The target was a PIN-like protein of the DUF5615 family, from an unclassified Dyadobacter.

Target sequence: MMRILADENIDYPVIRNLRELGFEVFSIMDMHQGEDDNFVLSVANELDCILLTNDKDFGDLVIRKQLPHKGVILLRLSSQSVTEISDVIVKILQTYSEQIINKFTLVSDTKIRIR

Its site included a helical stretch bearing Tyr12, Pro13, Arg16 and Arg19, a strand bearing Val25 and Phe26, and the segment from Met29 to Gln33, with Val43 and Leu47 nearby. The binder was an antibody Fv, numbered sequentially along each chain. Nothing was measured in the laboratory: all structures and binding effects were computed predictions.

Starting design: VH: EVKLHQSGAELVNPGASVKISCKAPGYTSPLYNVEWVKQRPGHGLEWIGEINTVLRKINYNEKFKDKATFTADTSSNTAYMQLSSLTSDDSAVYYCAKEIWLYWGQGTTVTVSS VL: DIELTQSPSSMYASLGERVTITCKASQDVKKRLNWFQQKPGKSPKTLIYHAKYLNDGVPSRFSGSGSGQDYSLIISSLEFEDMGIYYCLQMSKRPRTFGGGTKLELK

Backbone model:
């Protein structure tokens, strides 16, 4: 089972739902709040985690600046429903488990782009 | 339901030390961040500090930096707090908590006597 | 340190009454604020986390709201088992700090 690091912008109820389903999820909120994006990415690399975030700046870090990563999932969802957001993440992790490793995955309401 | 289990009540002499344990069940999420709290009548609740077992970081409340020492044993999913040089002011109920304070231990009463 | 001021410090309320308890922070805590209940001789029980989310197993008559410096815990219809002391806790900055508590008693 892949390991996930959730950025502090992922609502905690989503983290709880993922953990209940058996995913190994670390949360920045459980560790050190208020850290910059470079620190968050370095923790994800050290822990061998795919990073889960709402912060579009990680696209700049990993695509444009080509900083090392083990995978980044950027959520750009309009829903604020914990259930709907959780279901989307679970679908990604189950359906694209091998394809998202070391990749930048953009998840929007209408499409999934893996680069 | 996840519950934290703390070690039992302590009756100790002044100047001694006590070590309180806080264990999460092994089939639950690991201890990531464990918070420690002191509660006395008339003094409310006081944050003692926290230990993060993943990042290996400890943050003490300045008030308790010379009183409390945190450790953890990740293989047993247990965090520890040692209180040293005990005085009557250390008589209190001590709690642990985890996961943004969603889970609390049952408390450990420490009584410092002569 | 961030000071949390709860109001009221104590109150009496009747069964079925709507109860509101407030917590004012000395600075913005960015919704990193929990509400927990403690009954005499018992450990704390978290009711609301991050200002508005209901903890598992907590009755839906409890709700939380607020942002910035001003937060509220609401019990929509008071029940007998709701007697106890209610605290707010902020985890926006270290040291973590607690409100002074609100003692809720049956009228």
């Amino acid at each position: 089972m892949m390991r996930i690091l959730a950025d502090e912008n992922i609502d905690y109820p989503v983290i709880r739902n993922l953990r209940e389903l058996g995913f190994e999820v670390f949360s920045i909120m459980d560790m050190h709040q208020g850290e910059d994006d470079n620190f968050v990415l370095s923790v994800a690399n050290e822990l061998d985690c795919i990073l889960l975030t709402n912060d579009k700046d990680f696209g700049d870090l990993v695509i444009r600046k080509q900083l090392p990563h083990k995978g980044v999932i950027l959520l750009r969802l309009s829903s604020q429903s914990v259930t709907e957001i959780s279901d989307v993440i679970v679908k990604i992790l189950q359906t694209y488990s091998e394809q998202i490793i070391n990749k930048f995955t953009l998840v929007s309401d209408t499409k999934i782009r893996i680069r | 339901e996840v519950k934290l289990h703390q070690s039992g009540a302590e009756l100790v002499n002044p100047g001694a030390s006590v070590k309180i344990s806080c264990k999460a069940p092994g089939y639950t999420s690991p201890l990531y961040n464990v918070e420690w709290v002191k509660q006395r009548p008339g003094h409310g609740l006081e944050w003692i500090g926290e230990i993060n077992t993943v990042l290996r970081k400890i943050n003490y409340n300045e008030k308790f930096k010379d009183k409390a020492t945190f450790t953890a044993d990740t293989s047993s999913n247990t965090a520890y707090m040692q209180l040293s040089s005990l005085t009557s002011d250390d008589s209190a109920v001590y709690y642990c908590a985890k996961e943004i304070w969603l889970y609390w231990g049952q408390g450990t009463t420490v009584t410092v006597s002569s | 340190d961030i000071e949390l001021t709860q109001s009221p410090s104590s109150m009496y309320a009747s069964l079925g009454e709507r109860v509101t308890i407030t917590c004012k922070a000395s600075q913005d805590v960015k919704k990193r604020l929990n509400w927990f209940q403690q009954k005499p001789g018992k450990s704390p029980k978290t009711l609301i986390y991050h200002a508005k989310y209901l903890n598992d197993g907590v009755p839906s008559r409890f709700s939380g709201s607020g942002s910035g410096q001003d937060y509220s815990l609401i019990i929509s219809s008071l029940e007998f088992e709701d007697m106890g002391i209610y605290y707010c806790l902020q985890m926006s900055k270290r040291p973590r700090t607690f409100g002074g508590g609100t003692k809720l008693e049956l009228k």

The first trial was VL R94N, in CDR-L3, where the arginine only grazed target Met31 and His32. By the model's reckoning, the variant bound about as well as the starting design, which was retained. Asn94 made no lasting contact, suggesting that the arginine had contributed little in this setting.

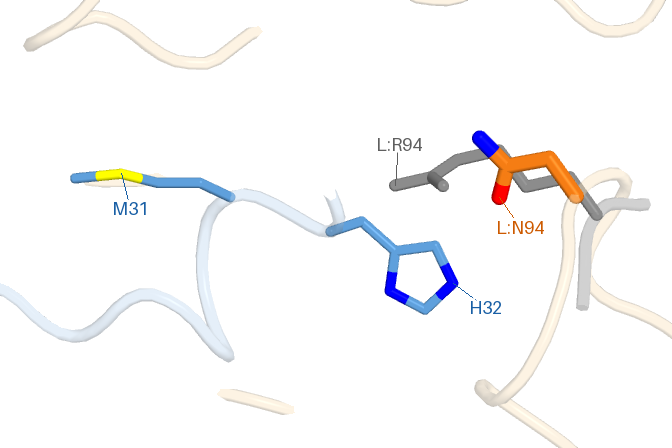
VL R94N near target Met31 and His32, with the old side chain gray, the new one orange and target residues blue. Here and below, any dashes link polar atoms that lie close in one sampled model; the text follows the consensus of the predictions, so the two can differ.

VH N33Q lengthened a CDR-H1 side chain that rested against target Asp30. For predicted binding, the swap was neutral, and it was set aside. Gln33 kept that contact and added a hydrogen bond to the Asp30 backbone, so either amide apparently fitted.

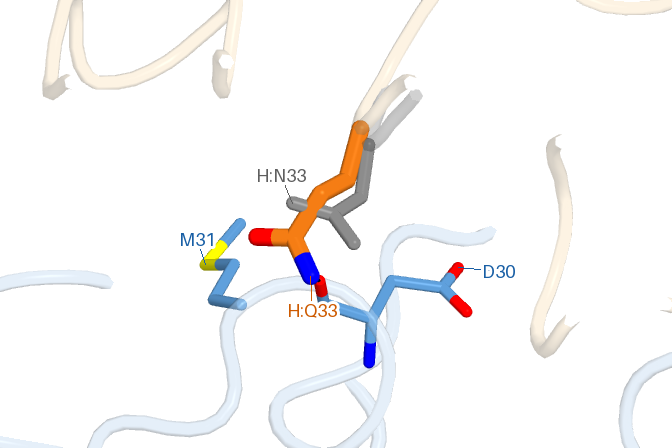
VH N33Q beside target Asp30 and Met31.

VH N52V replaced a CDR-H2 asparagine that brushed target Asp30 and Met31. Predicted affinity increased, and the variant became the best design so far. Val52 settled against Met31, while VH Tyr32 and Asn33 gained hydrogen bonds to the backbones of target Val25 and Asp30, respectively. A nonpolar side chain probably suited the methionine better than an amide, which is costly to strip of water.

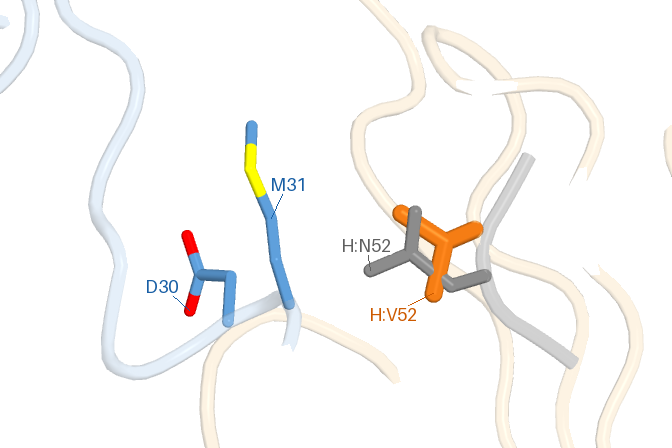
VH N52V beside target Asp30 and Met31.

VH W101F + VL P95T changed a residue in each CDR3, neither in steady contact with the target. The model judged this variant a stronger binder than the best design so far, and both swaps were carried forward. The new residues also lacked steady contacts, but VL Arg32 now met target Met29 and VL Tyr49 met target Arg16, while VL Arg94 lost a hydrogen bond to the Met31 backbone. The benefit may have come from resettled loops and could not be assigned to either swap.

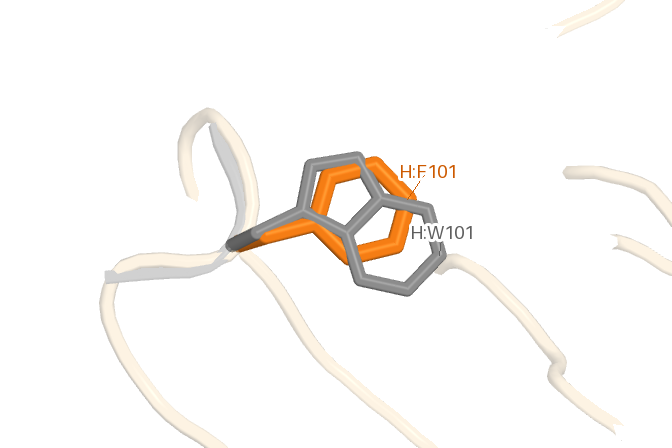
VH W101F, with no target residue close enough to be drawn.

VL R96S shortened a CDR-L3 residue that lay just within reach of target Met29 and Asp30. The swap was predicted to benefit binding and joined the best design so far. Ser96 formed a hydrogen bond to target His32, as did VH Glu35, and VH Trp47 and Glu50 closed against the same histidine. VL Tyr53 lost some contact with target Asp11. Removing the bulky arginine probably let the histidine ring nestle between the two chains.

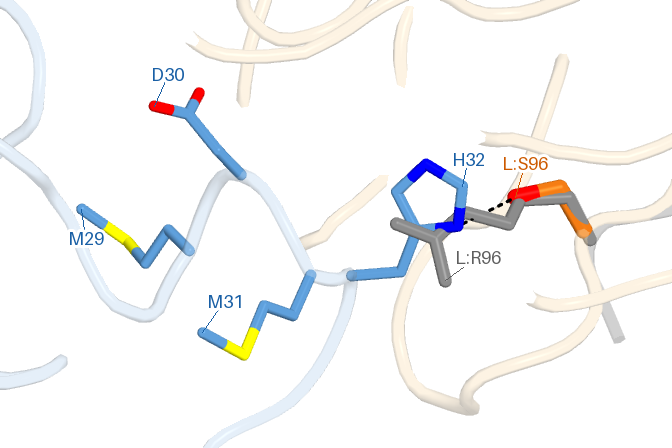
VL R96S with target Met29, Asp30, Met31 and His32.

In VH P30S + L102I, the CDR-H1 proline had touched target Glu24, and the CDR-H3 leucine had lain against target Tyr12 and Arg16. Computed affinity was maintained, and the pair was not adopted. Ile102 kept the leucine's partners, as might be expected of an isomer. Ser30 had no steady contact and VH Tyr32 lost its bond to target Val25, suggesting that this edge of the interface was forgiving.

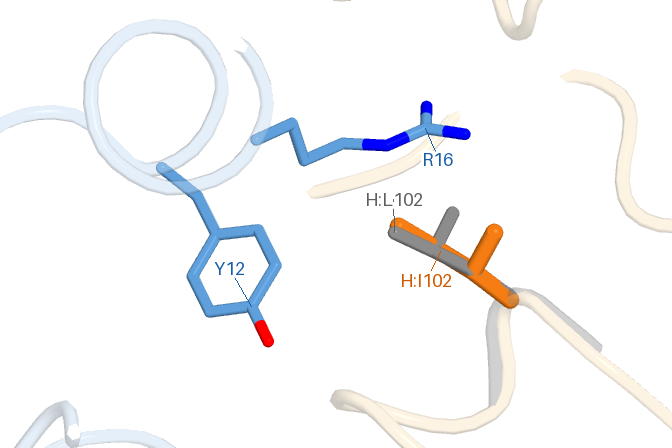
VH L102I against target Tyr12 and Arg16.

VL Y53T removed a CDR-L2 tyrosine that hydrogen-bonded to target Asp11 and leaned on Pro13. In the model, the variant was a far weaker binder than the best design so far, and it was discarded. Thr53 scarcely reached Asp11. The pose also shifted: CDR-H1 lost contacts with target Glu24 and Val25, while CDR-H3 gained some with Tyr12 and Met29. Threonine has a hydroxyl too, but probably lacked the length to deliver it and the ring to cover the proline.

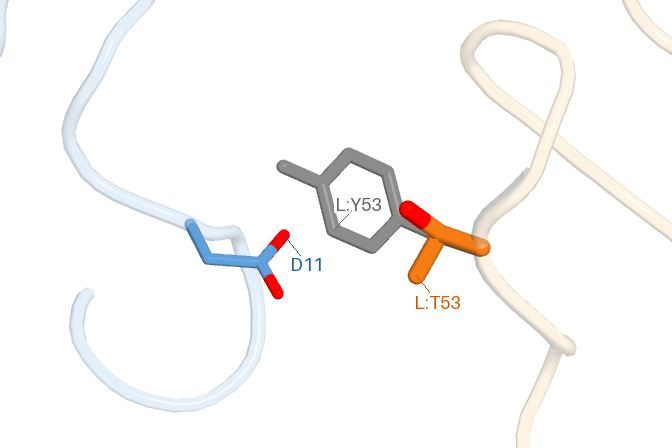
VL Y53T near target Asp11, with the old binder laid onto the new pose.

VH L55I altered a CDR-H2 leucine seated against target Met31, Val43 and Leu47. Its predicted effect on binding was neutral, so leucine stayed. Ile55 lost Val43 but kept the others, while VH Val52 reached target Phe26 and VH Lys57 reached Met31. This hydrophobic patch seemed to accept either shape.

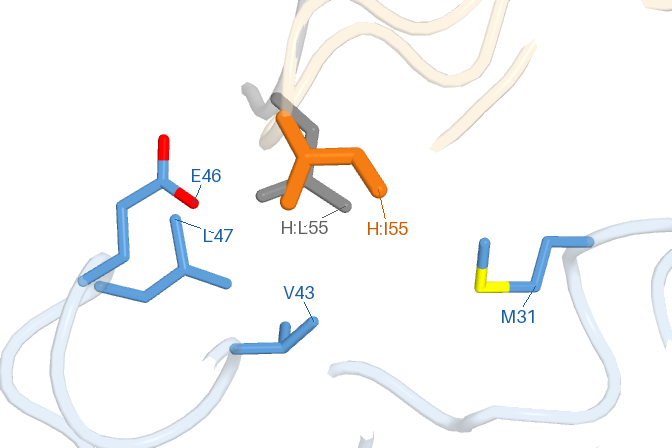
VH L55I among target Met31, Val43, Glu46 and Leu47.

VH E50F exchanged a CDR-H2 glutamate lying against target Met31 and His32 for an aromatic residue. Modelled affinity held steady, and the swap was not kept. Phe50 touched the same residues, which suggested that filling the space mattered more than carrying a charge.

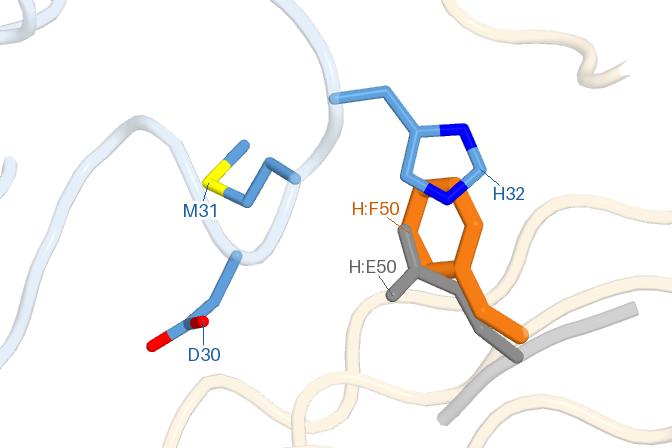
VH E50F beside target Asp30, Met31 and His32.

VL S92Y + R94L came next, both in CDR-L3. The serine skimmed target His32 and Gln33, while the arginine by now touched Gln33 and hydrogen-bonded to His32 through its backbone. The variant was computed to bind as well as the best design so far, which remained in place. Tyr92 found no steady partner, and Leu94 kept only the Gln33 contact. VH Glu50 replaced VH Glu35 in bonding to His32, perhaps offsetting the losses, which included CDR-H1 contacts with target Glu24 and Asp30.

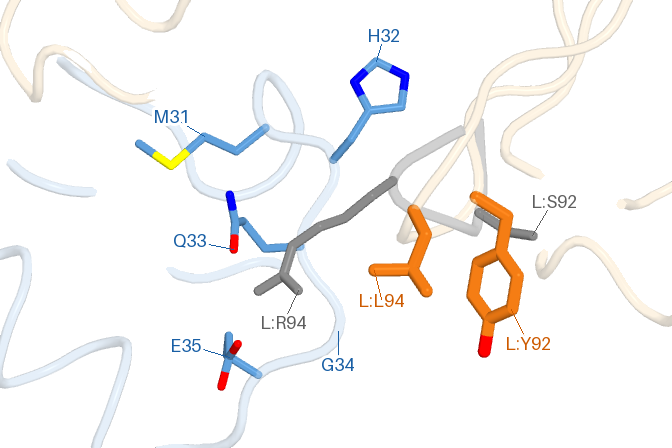
VL S92Y + R94L near target Met31, His32, Gln33 and Glu35.

In VH N33K + I100T, the asparagine had touched target Asp30 and bonded to its backbone, and the CDR-H3 isoleucine had rested on target Tyr12. The pair was strongly detrimental to predicted binding and was dropped. Both new residues preserved those contacts, and Lys33 even added a hydrogen bond to target His32, but VH Trp47 lost that histidine and VH Tyr32 lost target Val25. Lysine may have disturbed the histidine's niche, or threonine may have been too small and polar for the Tyr12 ring; the trial could not separate the two.

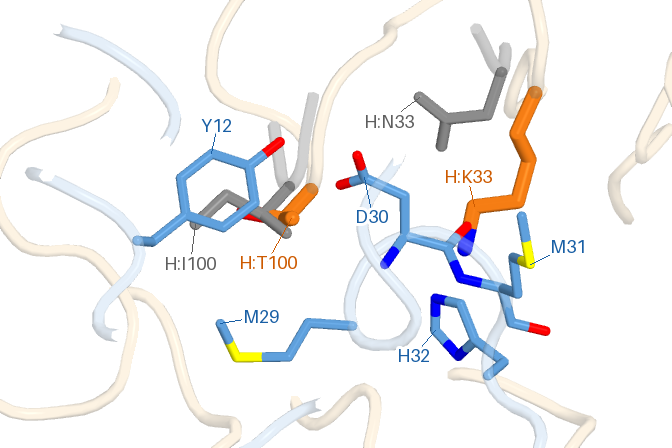
VH N33K + I100T with target Tyr12, Asp30 and His32.

VH Y32F removed the hydroxyl from a CDR-H1 tyrosine that contacted target Arg19, Val25 and Phe26 and bonded to the Val25 backbone. Predicted affinity was essentially unchanged, and tyrosine was retained. Phe32 lay against target Phe26, Asp30 and Met31 instead, and VH Glu50 again took over the His32 bond from VH Glu35. The bond to Val25 appeared dispensable.

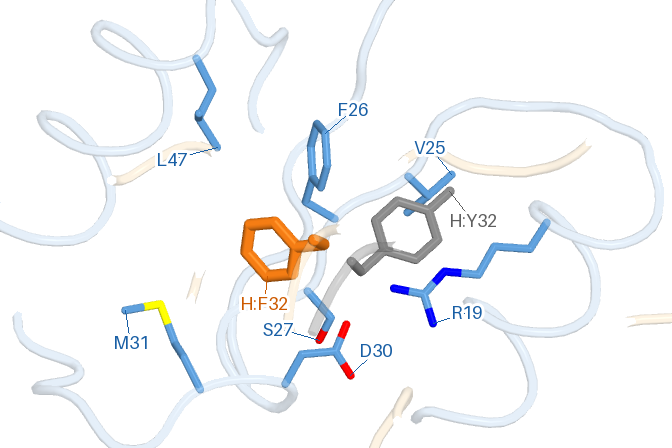
VH Y32F among target Arg19, Val25, Phe26, Asp30 and Met31.

VL K93L changed a CDR-L3 lysine whose backbone hydrogen-bonded to that of target His32. By the model's estimate, this variant matched the best design so far without displacing it. Leu93 made only glancing contact with His32 and Gln33, so neither the charge nor the backbone bond seemed essential.

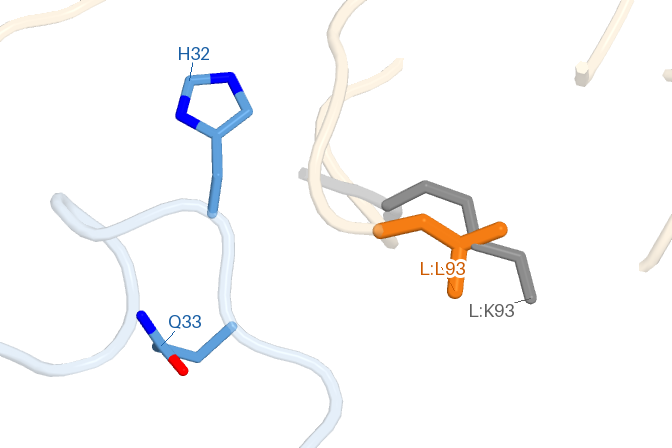
VL K93L near target His32 and Gln33.

VH Y32D put a short acid in place of the ring that spanned target Arg19, Val25 and Phe26. As far as predicted binding went, the swap was neutral, and it was left out. Asp32 kept contact only with Phe26 and sat near the like charge of target Asp30, while VH Pro30 lost target Glu24. The contacts did not explain this tolerance, but evidently even the ring was optional.

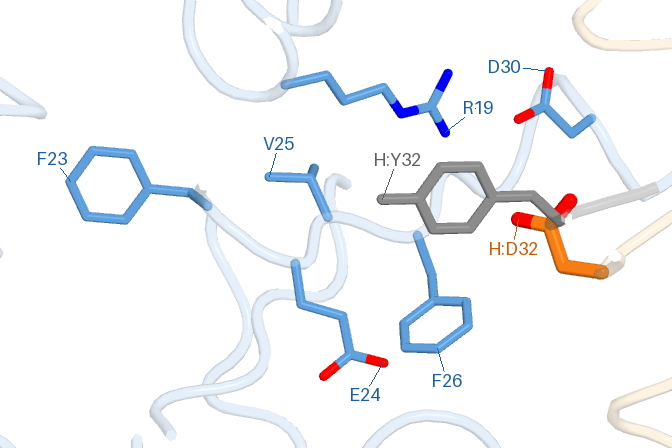
VH Y32D near target Arg19, Val25, Phe26 and Asp30.

VH F101R replaced the CDR-H3 phenylalanine, which had only slight contact with target His32. Predicted affinity fell sharply against the best design so far, and the swap was rejected. Arg101 made no steady contact, VL Tyr49 lost target Arg16, and CDR-H1 lost contacts with target Glu24 and Val25. Since tryptophan and phenylalanine had both served here, an aromatic ring probably supported the loops from within the antibody, where a charge would be poorly accommodated.

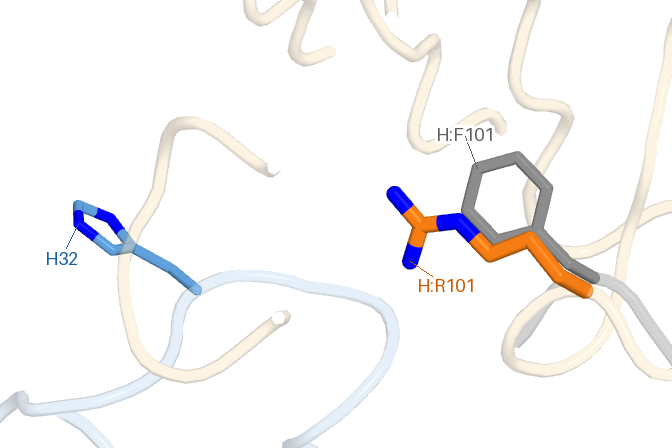
VH F101R near target His32.

The best design overall therefore carried VH N52V + W101F and VL P95T + R96S. It was predicted to bind far better than the starting design, with a confidently modelled interface.

Final design: VH: EVKLHQSGAELVNPGASVKISCKAPGYTSPLYNVEWVKQRPGHGLEWIGEIVTVLRKINYNEKFKDKATFTADTSSNTAYMQLSSLTSDDSAVYYCAKEIFLYWGQGTTVTVSS VL: DIELTQSPSSMYASLGERVTITCKASQDVKKRLNWFQQKPGKSPKTLIYHAKYLNDGVPSRFSGSGSGQDYSLIISSLEFEDMGIYYCLQMSKRTSTFGGGTKLELK

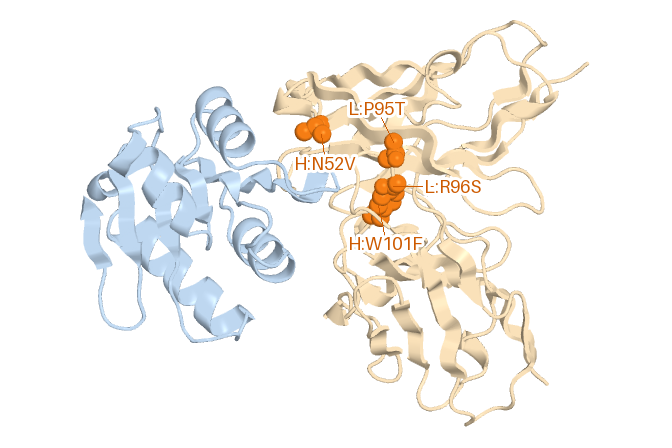
The final complex, with the target pale blue, the binder pale orange and side chains that differ from the start as orange spheres.

For this target, the predictions favored a long aromatic side chain with a hydroxyl at VL 53, reaching target Asp11 and Pro13. They favored nonpolar side chains at VH 52 and 55 around target Met31, a small polar one at VL 96 to admit and bond to target His32, and an aromatic one at VH 101, apparently as internal support. Around these, VH Ile100 and Leu102 and VL Tyr49 and His50 covered target Tyr12, while VL Asp56 and VH Glu99 paired with target Arg16 and Arg19, respectively, although these salt bridges were never tested by a swap.

VH 32 and 50 and VL 92 to 94 tolerated the changes tried, with no clear predicted gain. The predictions argued against shortening VL Tyr53 to threonine, placing arginine at VH 101 or restoring it at VL 96, and combining lysine at VH 33 with threonine at VH 100.